Q: A tyrosine on one strand of the target, a plasmid stabilization protein, offers its ring to a nanobody at a site that also includes loops and a helix. Here are the sequences.

Target: MNGRISKRRAAERDLVDVFHYYLSKKTLKTARGFLTQAEATFERLAKMPSLGTRYHLPGRDDVEVRYMPISRFRMYIVFYRPATDGVEILRVIHGARDIESLAGLHPG

Starting nanobody: QVQLVESGGGLVQAGGSLRLSCAASGSLFNVISMGWYRQAPGKQRELVAAINVGDYIYYADSVKGRFTLSRDNAKNTVYLQMNSLKPEDTAVYYCNVGIGGSYWGQGTQVTVSS

Co-folded model of the target and the binder:
């Protein structure tokens, strides 16, 4: 049974931004490859939402956020929430270059 | 809740080598990235090298082939081996750890004389 994948608007913008980055710096083939691998990773997470590593939000033990590198594009990290019938994709962030973006995952 | 101890900077002749260390301690769960930035006088701070949880290592173009980043997970320490140093590498080097936010060391001066 395939789980549902929903994406927050920020995650969709992240995917578009990475696509354009690869299009400008590499090739259309690489840019398409990124989207293919991102979607494949999301599908794995939807089938097994506990697969990623728990991301601990201080003061919010009631909120489960997890992360996993994107297959073949491991510099990019998917942040997601398990949902009843799948996953909600929160962000797709370059795990070395864009780490300041993680501040948006924390309430407050 | 995170302390960063940087070491290894100093004065070196062009062509020489230095090895920077950054040891992290404290509440270290959620470490997504560890690495180094640098800032020369009058310039913006730039990312030099970083390693993420996917074991991907990023290098700035200006240092590729000369600098090598490595990590000792048992010691929670990241190292930057800097070879073939140039005067342009002169800067304060800051350790950076991405843990639910961003933590910075105090910086260590690297000076490369011609």

How do they meet?

A: Every structure and change in binding here comes from computation, not measurement. Numbering runs sequentially along each chain, with no antibody scheme. In the binder's CDR1, Asn30 meets target Tyr55 and His56, while Ile32 rests against that tyrosine, target Tyr67, and other hydrophobic side chains. CDR2 reaches target Arg74 and Met75, and CDR3 approaches the helix. Each variant builds on the best design so far, the reference.

Q: I only have budget for variants that improve binding. Does N30V+S102A qualify?

A: It doesn't; predicted binding goes down. Binder Asn30 hydrogen-bonds to the backbone of target His56, and Ser102 in CDR3 to target Glu100. Valine and alanine side chains can't make those bonds, which may explain why the variant has no reliable pose.

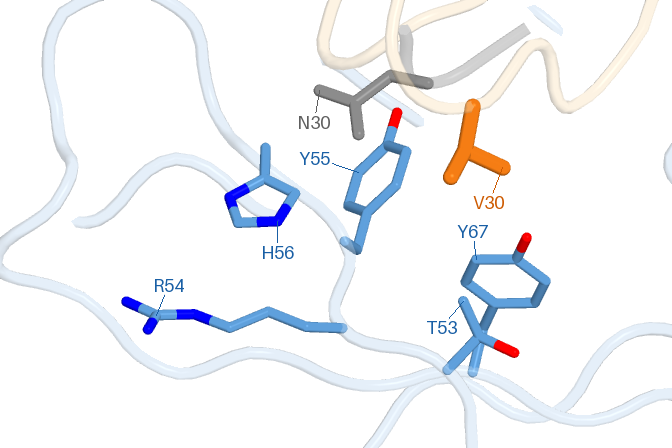
N30V near target Tyr55 and His56, with the old side chain gray, the new one orange and target residues blue. The close-ups each come from a single predicted structure, whose polar contacts are dashed; only those that persist from model to model count as bonds in the text.

Q: Does I32Y+V53Y retain, exceed or fall short of the reference's binding?

A: It is predicted to fall short. Binder Ile32 sits among target Tyr55, Tyr67, Phe79, Ile99 and Leu102, and Val53 in CDR2 touches target Tyr67 and Ile77. Two tyrosines may crowd this patch, though their placement is uncertain.

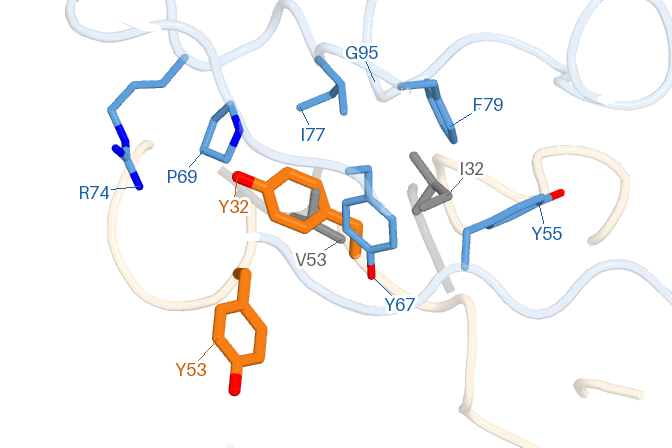
I32Y+V53Y beside target Tyr67, Ile77 and Phe79.

Q: Would Y56H+Y58K help or hurt the interaction?

A: Hurt, by prediction. In CDR2, Tyr56 lies against target Met75 and His94, while Tyr58 grazes target His94 and Ala96. The variant can't be placed with confidence. It may miss the larger rings, or the lysine may be repelled by target Arg97.

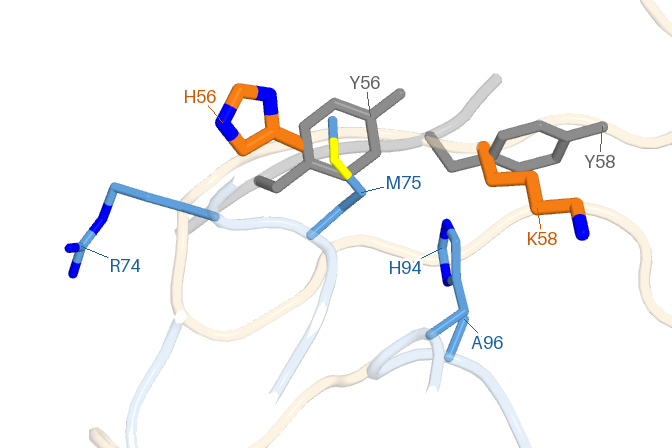
Y56H+Y58K near target Met75, His94 and Ala96.

Q: Does F29Y+G101P earn a place in my budget?

A: It does; predicted binding rises, and this becomes the reference. The contacts don't explain why. In CDR1, Tyr29 only brushes target His56, where phenylalanine rests more fully, and Pro101 in CDR3 skims target Ile99 and His106. A backbone hydrogen bond to target Tyr55 moves from binder Gly100 to binder Ile99. Proline might stiffen the loop, but neither swap is isolated.

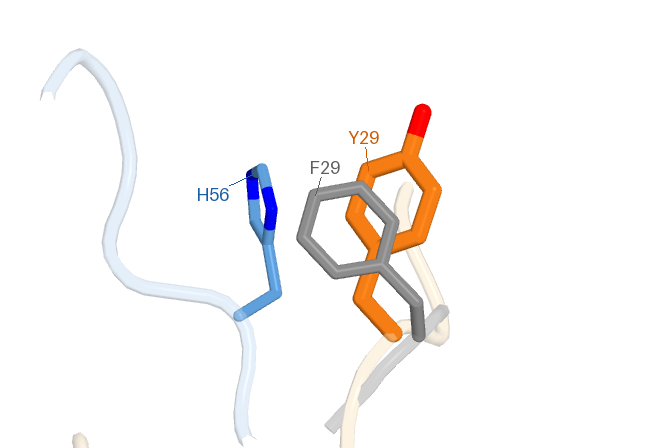
F29Y beside target His56.

Q: Does S33E+S102G match the reference, beat it or fall short?

A: Its computed binding falls short. In CDR1, Glu33 trades serine's hydrogen bond to the backbone of target Gly95 for one to target Ala96, and framework Tyr37 loses its own bond there. Binder Gly102 gives up contact with target Glu100, and the backbone bond to target Tyr55 also goes. The losses seem to outweigh the gain.

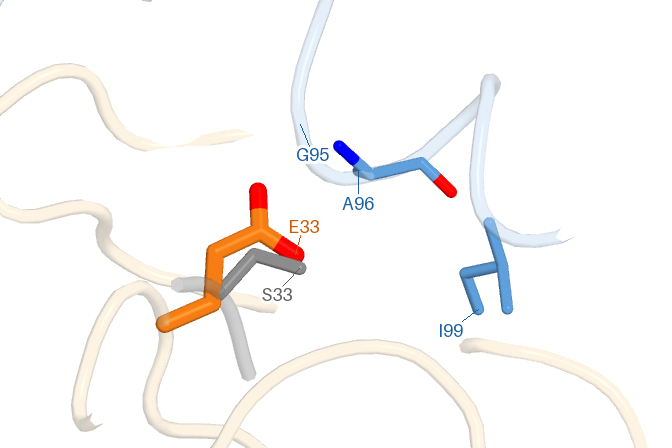
S33E near target Gly95, Ala96 and Ile99.

Q: Would N52E+G100A help or hurt?

A: It is predicted to hurt badly, leaving no dependable pose. Asn52 in CDR2 hydrogen-bonds to the backbone of target Arg74, and glutamate is longer and lacks its donor group. Binder Gly100 lightly touches the target's helix, where alanine might restrict the loop. Either could be responsible.

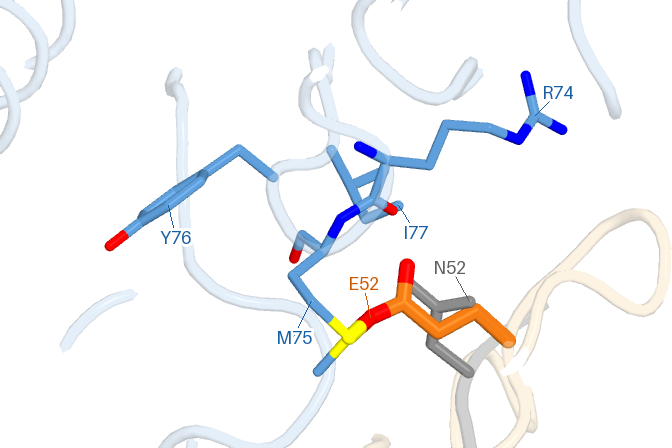
N52E beside target Arg74, Met75 and Ile77.

Q: Does I32F+V53R qualify as an improvement?

A: No, predicted binding drops sharply. Binder Ile32 and Val53 both lean on target Tyr67, with Ile32 also reaching target Ile99. A rigid ring and a long, charged side chain may fit poorly on this hydrophobic surface, but there is no trustworthy pose to confirm it.

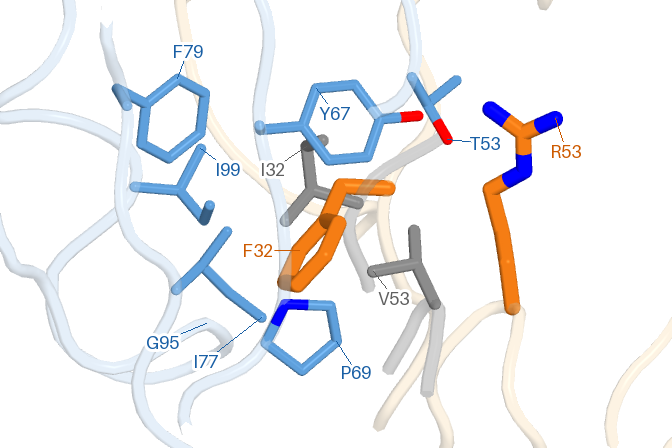
I32F+V53R laid onto the earlier design's pose, near target Tyr67, Pro69 and Phe79.

Q: Does I99R+G100E retain, exceed or fall short of the reference's binding?

A: It far exceeds it in the predictions, and both CDR3 swaps carry forward. Binder Glu100 settles against target Leu102 and Ala103, where glycine offers only glancing contact with the helix. Binder Arg99 just grazes target Ile99, without the earlier backbone bond to target Tyr55. Binder Ile32 gains target Gly95 and binder Asn52 gains target Met75, though binder Ser102 leaves target Glu100. Better packing is a plausible cause, since no salt bridge appears.

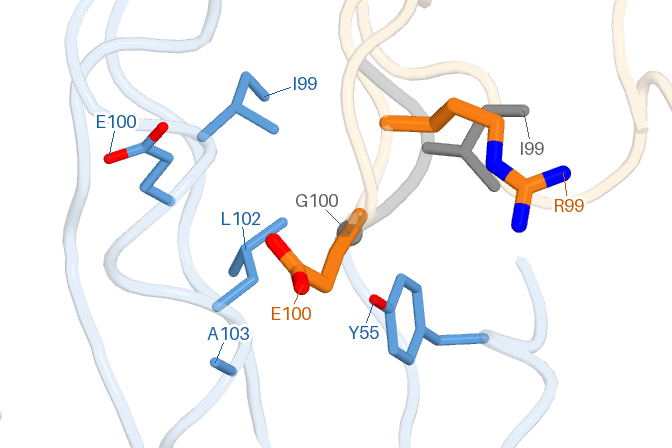
I99R+G100E near target Ile99, Leu102 and Ala103.

Q: Would I32T+Y58N help or hurt the interaction?

A: Hurt, with a large computed loss and no clear pose. Binder Ile32 now contacts target Tyr67, Phe79, Gly95 and Ile99, while binder Tyr58 touches target Met75 and hydrogen-bonds to target Arg97. Smaller polar residues probably fill neither space well.

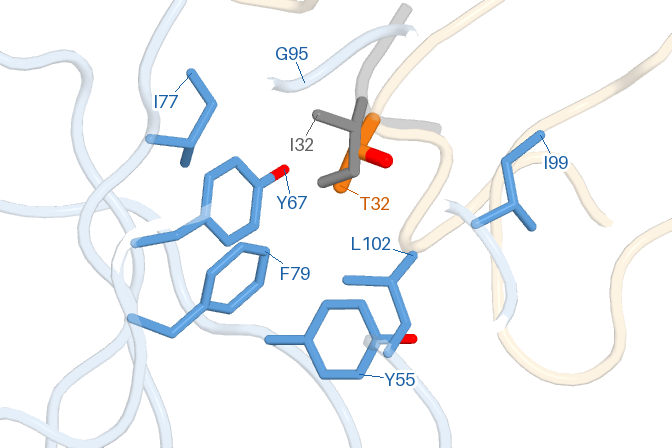
I32T among target Tyr67, Phe79 and Ile99.

Q: Is N30S+S33L+G98Q+R99T worth my budget?

A: It isn't; modelled binding falls steeply. Binder Ser30 keeps the bond to target His56 but packs less. Binder Leu33 loses serine's bond to the backbone of target Gly95, although Gln98 in CDR3 makes one, and binder Thr99 hardly engages. The pose shifts and binder Ile32 leaves target Tyr67, Gly95 and Ile99, which may be the main cost.

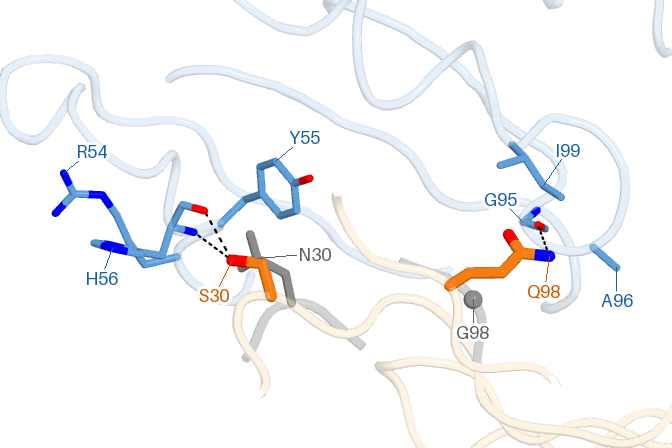
N30S+G98Q near target Tyr55, His56, Gly95 and Ile99.

Q: Does Y29D+N30D+V31I+E100D equal, surpass or trail the reference?

A: It is predicted to trail far behind. In CDR1, Asp29 loses tyrosine's contact with target His56 and Ile31 finds no lasting partner, although Asp30 adds a hydrogen bond to that histidine. Binder Asp100 bonds through its backbone to target Tyr55 but no longer reaches target Leu102. Lost packing or the burial of charge could outweigh the new bonds.

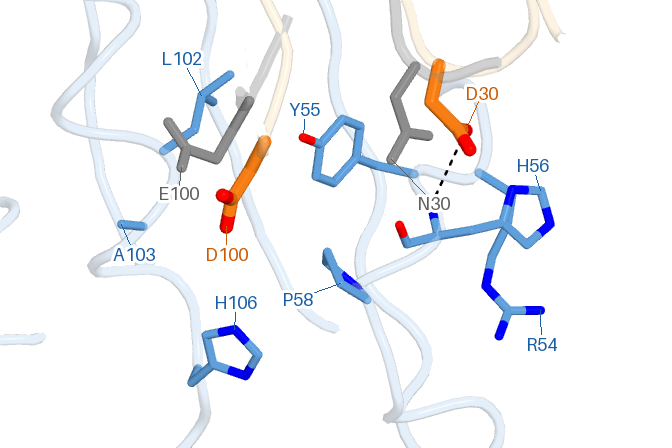
N30D+E100D near target Tyr55, His56, Leu102 and Ala103.

Q: Would Y29N+A50N help or hurt?

A: Hurt, according to the prediction. Binder Asn29 still touches target His56. In CDR2, Asn50 turns alanine's faint contact with target Ala96 into a hydrogen bond to its backbone, but binder Tyr37 loses its bond there. CDR2 also sheds contacts with target Arg74 and Met75 while gaining target Gly95 and Ile77, so the new interactions may merely displace better ones.

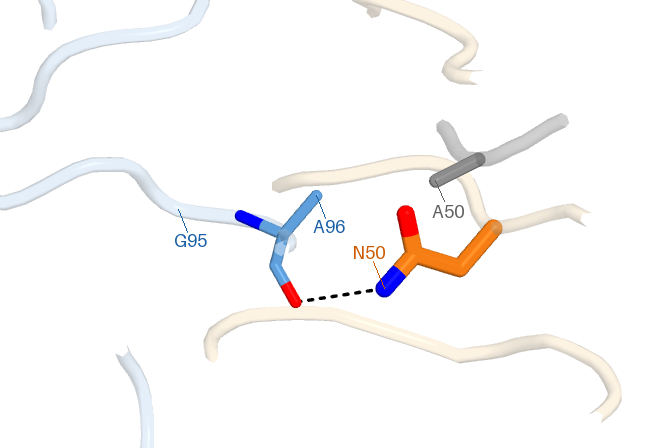
A50N beside target Gly95 and Ala96.

Q: On my budget, does V53F+Y58D qualify?

A: It qualifies; computed binding goes up, making it the reference. Binder Phe53 keeps valine's contacts with target Tyr67 and Pro69 and extends to target Met68 and Ile77. Binder Asp58 replaces tyrosine's hydrogen bond to target Arg97 with a salt bridge and also bonds to target His94. Broader hydrophobic cover and charge pairing could both contribute.

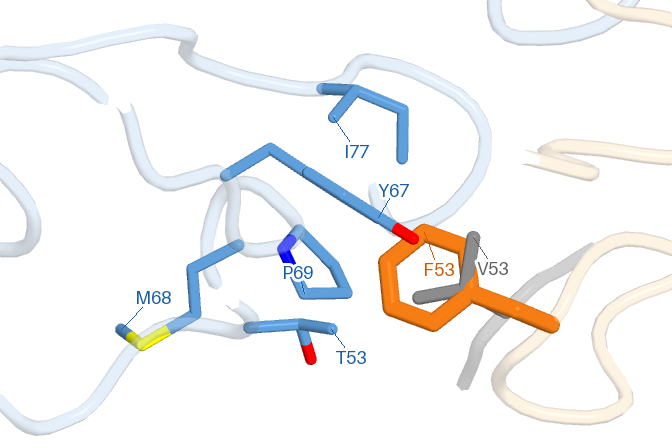
V53F beside target Tyr67, Met68, Pro69 and Ile77.

Q: Does Y29W+S33K+A50R+D58F retain, exceed or fall short of that binding?

A: It falls far short in the predictions, with no convincing pose. Binder Phe58 can't keep the salt bridge to target Arg97. The binder's small Ser33 and Ala50 sit by target Ala96, where long, positive replacements may be crowded or repelled. What binder Trp29 does at target His56 is unclear.

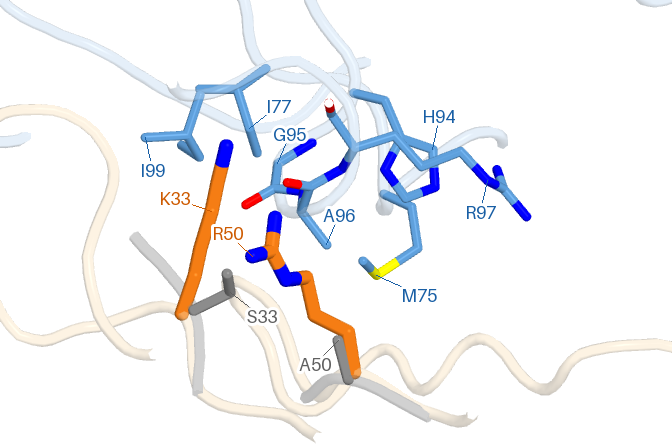
S33K+A50R laid onto the earlier design's pose, near target Gly95, Ala96 and Arg97.

Q: Would N30T+I32N+I57T+G98P help or hurt?

A: It is expected to hurt greatly, and its pose is unresolved. Binder Asn32 brings a polar amide to the hydrophobic patch at target Tyr67 and Phe79, and binder Thr30 may miss the bond to target His56. Binder Ile57 and Gly98 scarcely meet the target, though proline could reshape CDR3.

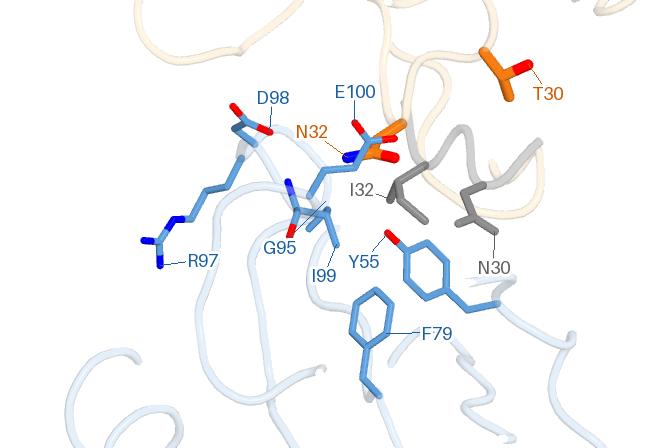
N30T+I32N near target Tyr55, Phe79 and Ile99.

Q: Should my budget stretch to N30D+F53L?

A: No; predicted binding is much weaker. Binder Leu53 holds target Tyr67 and Ile77 but loses target Met68 and Pro69, and binder Tyr56 trades its bond to target Arg74 for contact with target Met75. Binder Asp30 keeps asparagine's contacts, which points toward the missing ring, although the added charge could also matter.

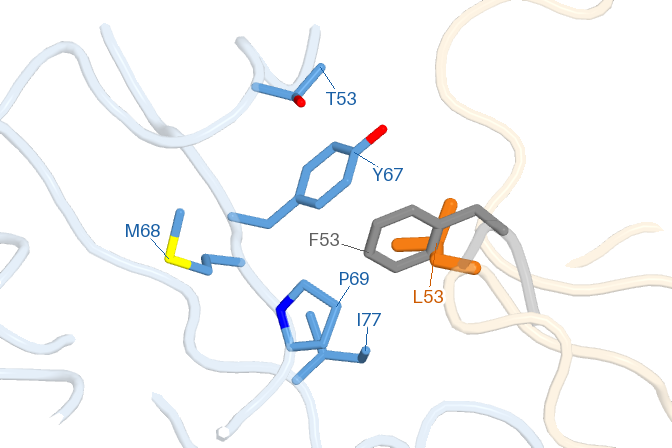
F53L beside target Tyr67, Met68, Pro69 and Ile77.

Q: Does Y29E+G54D+I57T+D58T match, exceed or fall below the reference?

A: It is predicted to exceed it, and becomes the reference. In CDR2, Asp54 rests on target Pro69 and forms a salt bridge with target Arg74, where glycine has no stable contact. Binder Glu29 still touches target His56, and binder Thr57 sits clear. Binder Thr58 keeps target Met75 but gives up target His94 and Arg97, while binder Tyr56 loses its bond to target Arg74. The new salt bridge may more than repay these losses.

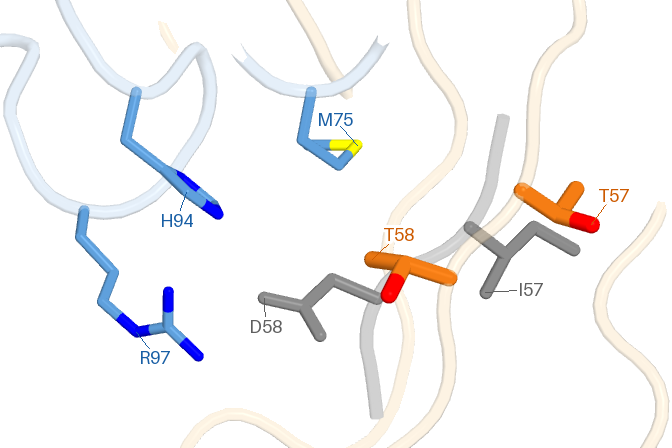
I57T+D58T near target Met75, His94 and Arg97.

Q: Would E29S+S33L+F53V+E100F help or hurt the interaction?

A: Hurt, by a wide predicted margin. Binder Ser29 lets go of target His56, binder Leu33 loses the bond to target Gly95, and binder Val53 only skims target Tyr67. Binder Phe100 exchanges target Leu102 for target Glu100 and His106, and binder Ser102 gains bonds to that glutamate, apparently too little to compensate.

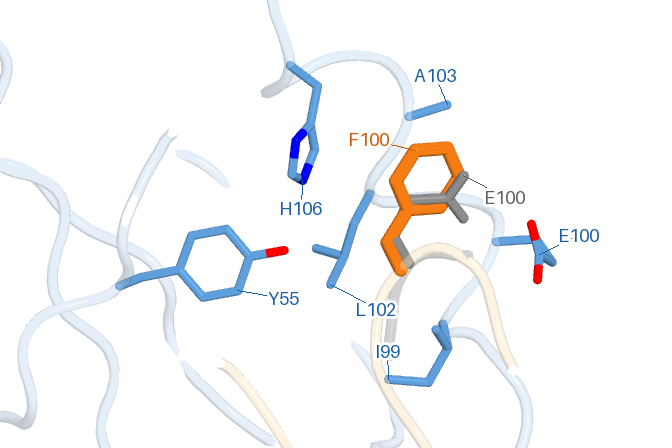
E100F near target Glu100, Ala103 and His106.

Q: Which design comes out best overall?

A: The one carrying F29E+V53F+G54D+I57T+Y58T+I99R+G100E+G101P. It is predicted to bind far better than the start, with a confidently modelled interface.

Final nanobody: QVQLVESGGGLVQAGGSLRLSCAASGSLENVISMGWYRQAPGKQRELVAAINFDDYTTYADSVKGRFTLSRDNAKNTVYLQMNSLKPEDTAVYYCNVGREPSYWGQGTQVTVSS

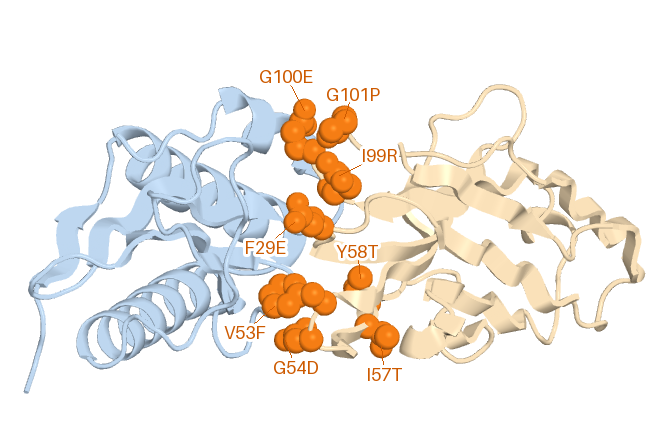
The whole final complex, with the target pale blue, the binder pale orange and side chains that differ from the start as orange spheres.

Q: What does this target want from a binder?

A: The swaps come in groups, so individual roles are inferred. The predictions favor hydrophobic cover around target Tyr67, from isoleucine at binder position 32 and phenylalanine at 53. They favor hydrogen bonds from binder Asn30, Ser33, Tyr37 and Asn52 to the target's backbone at His56, Gly95, Ala96 and Arg74, respectively. They also favor binder Asp54 pairing with target Arg74, binder Tyr56 covering target Met75, and binder Glu100 lying against target Leu102 and Ala103.

Binder positions 29 and 58 accept several side chains. The predictions argue against aromatic or polar replacements for binder Ile32, shrinking binder Phe53, and enlarging binder Ser33 or Ala50, even when the swap offers a new hydrogen bond.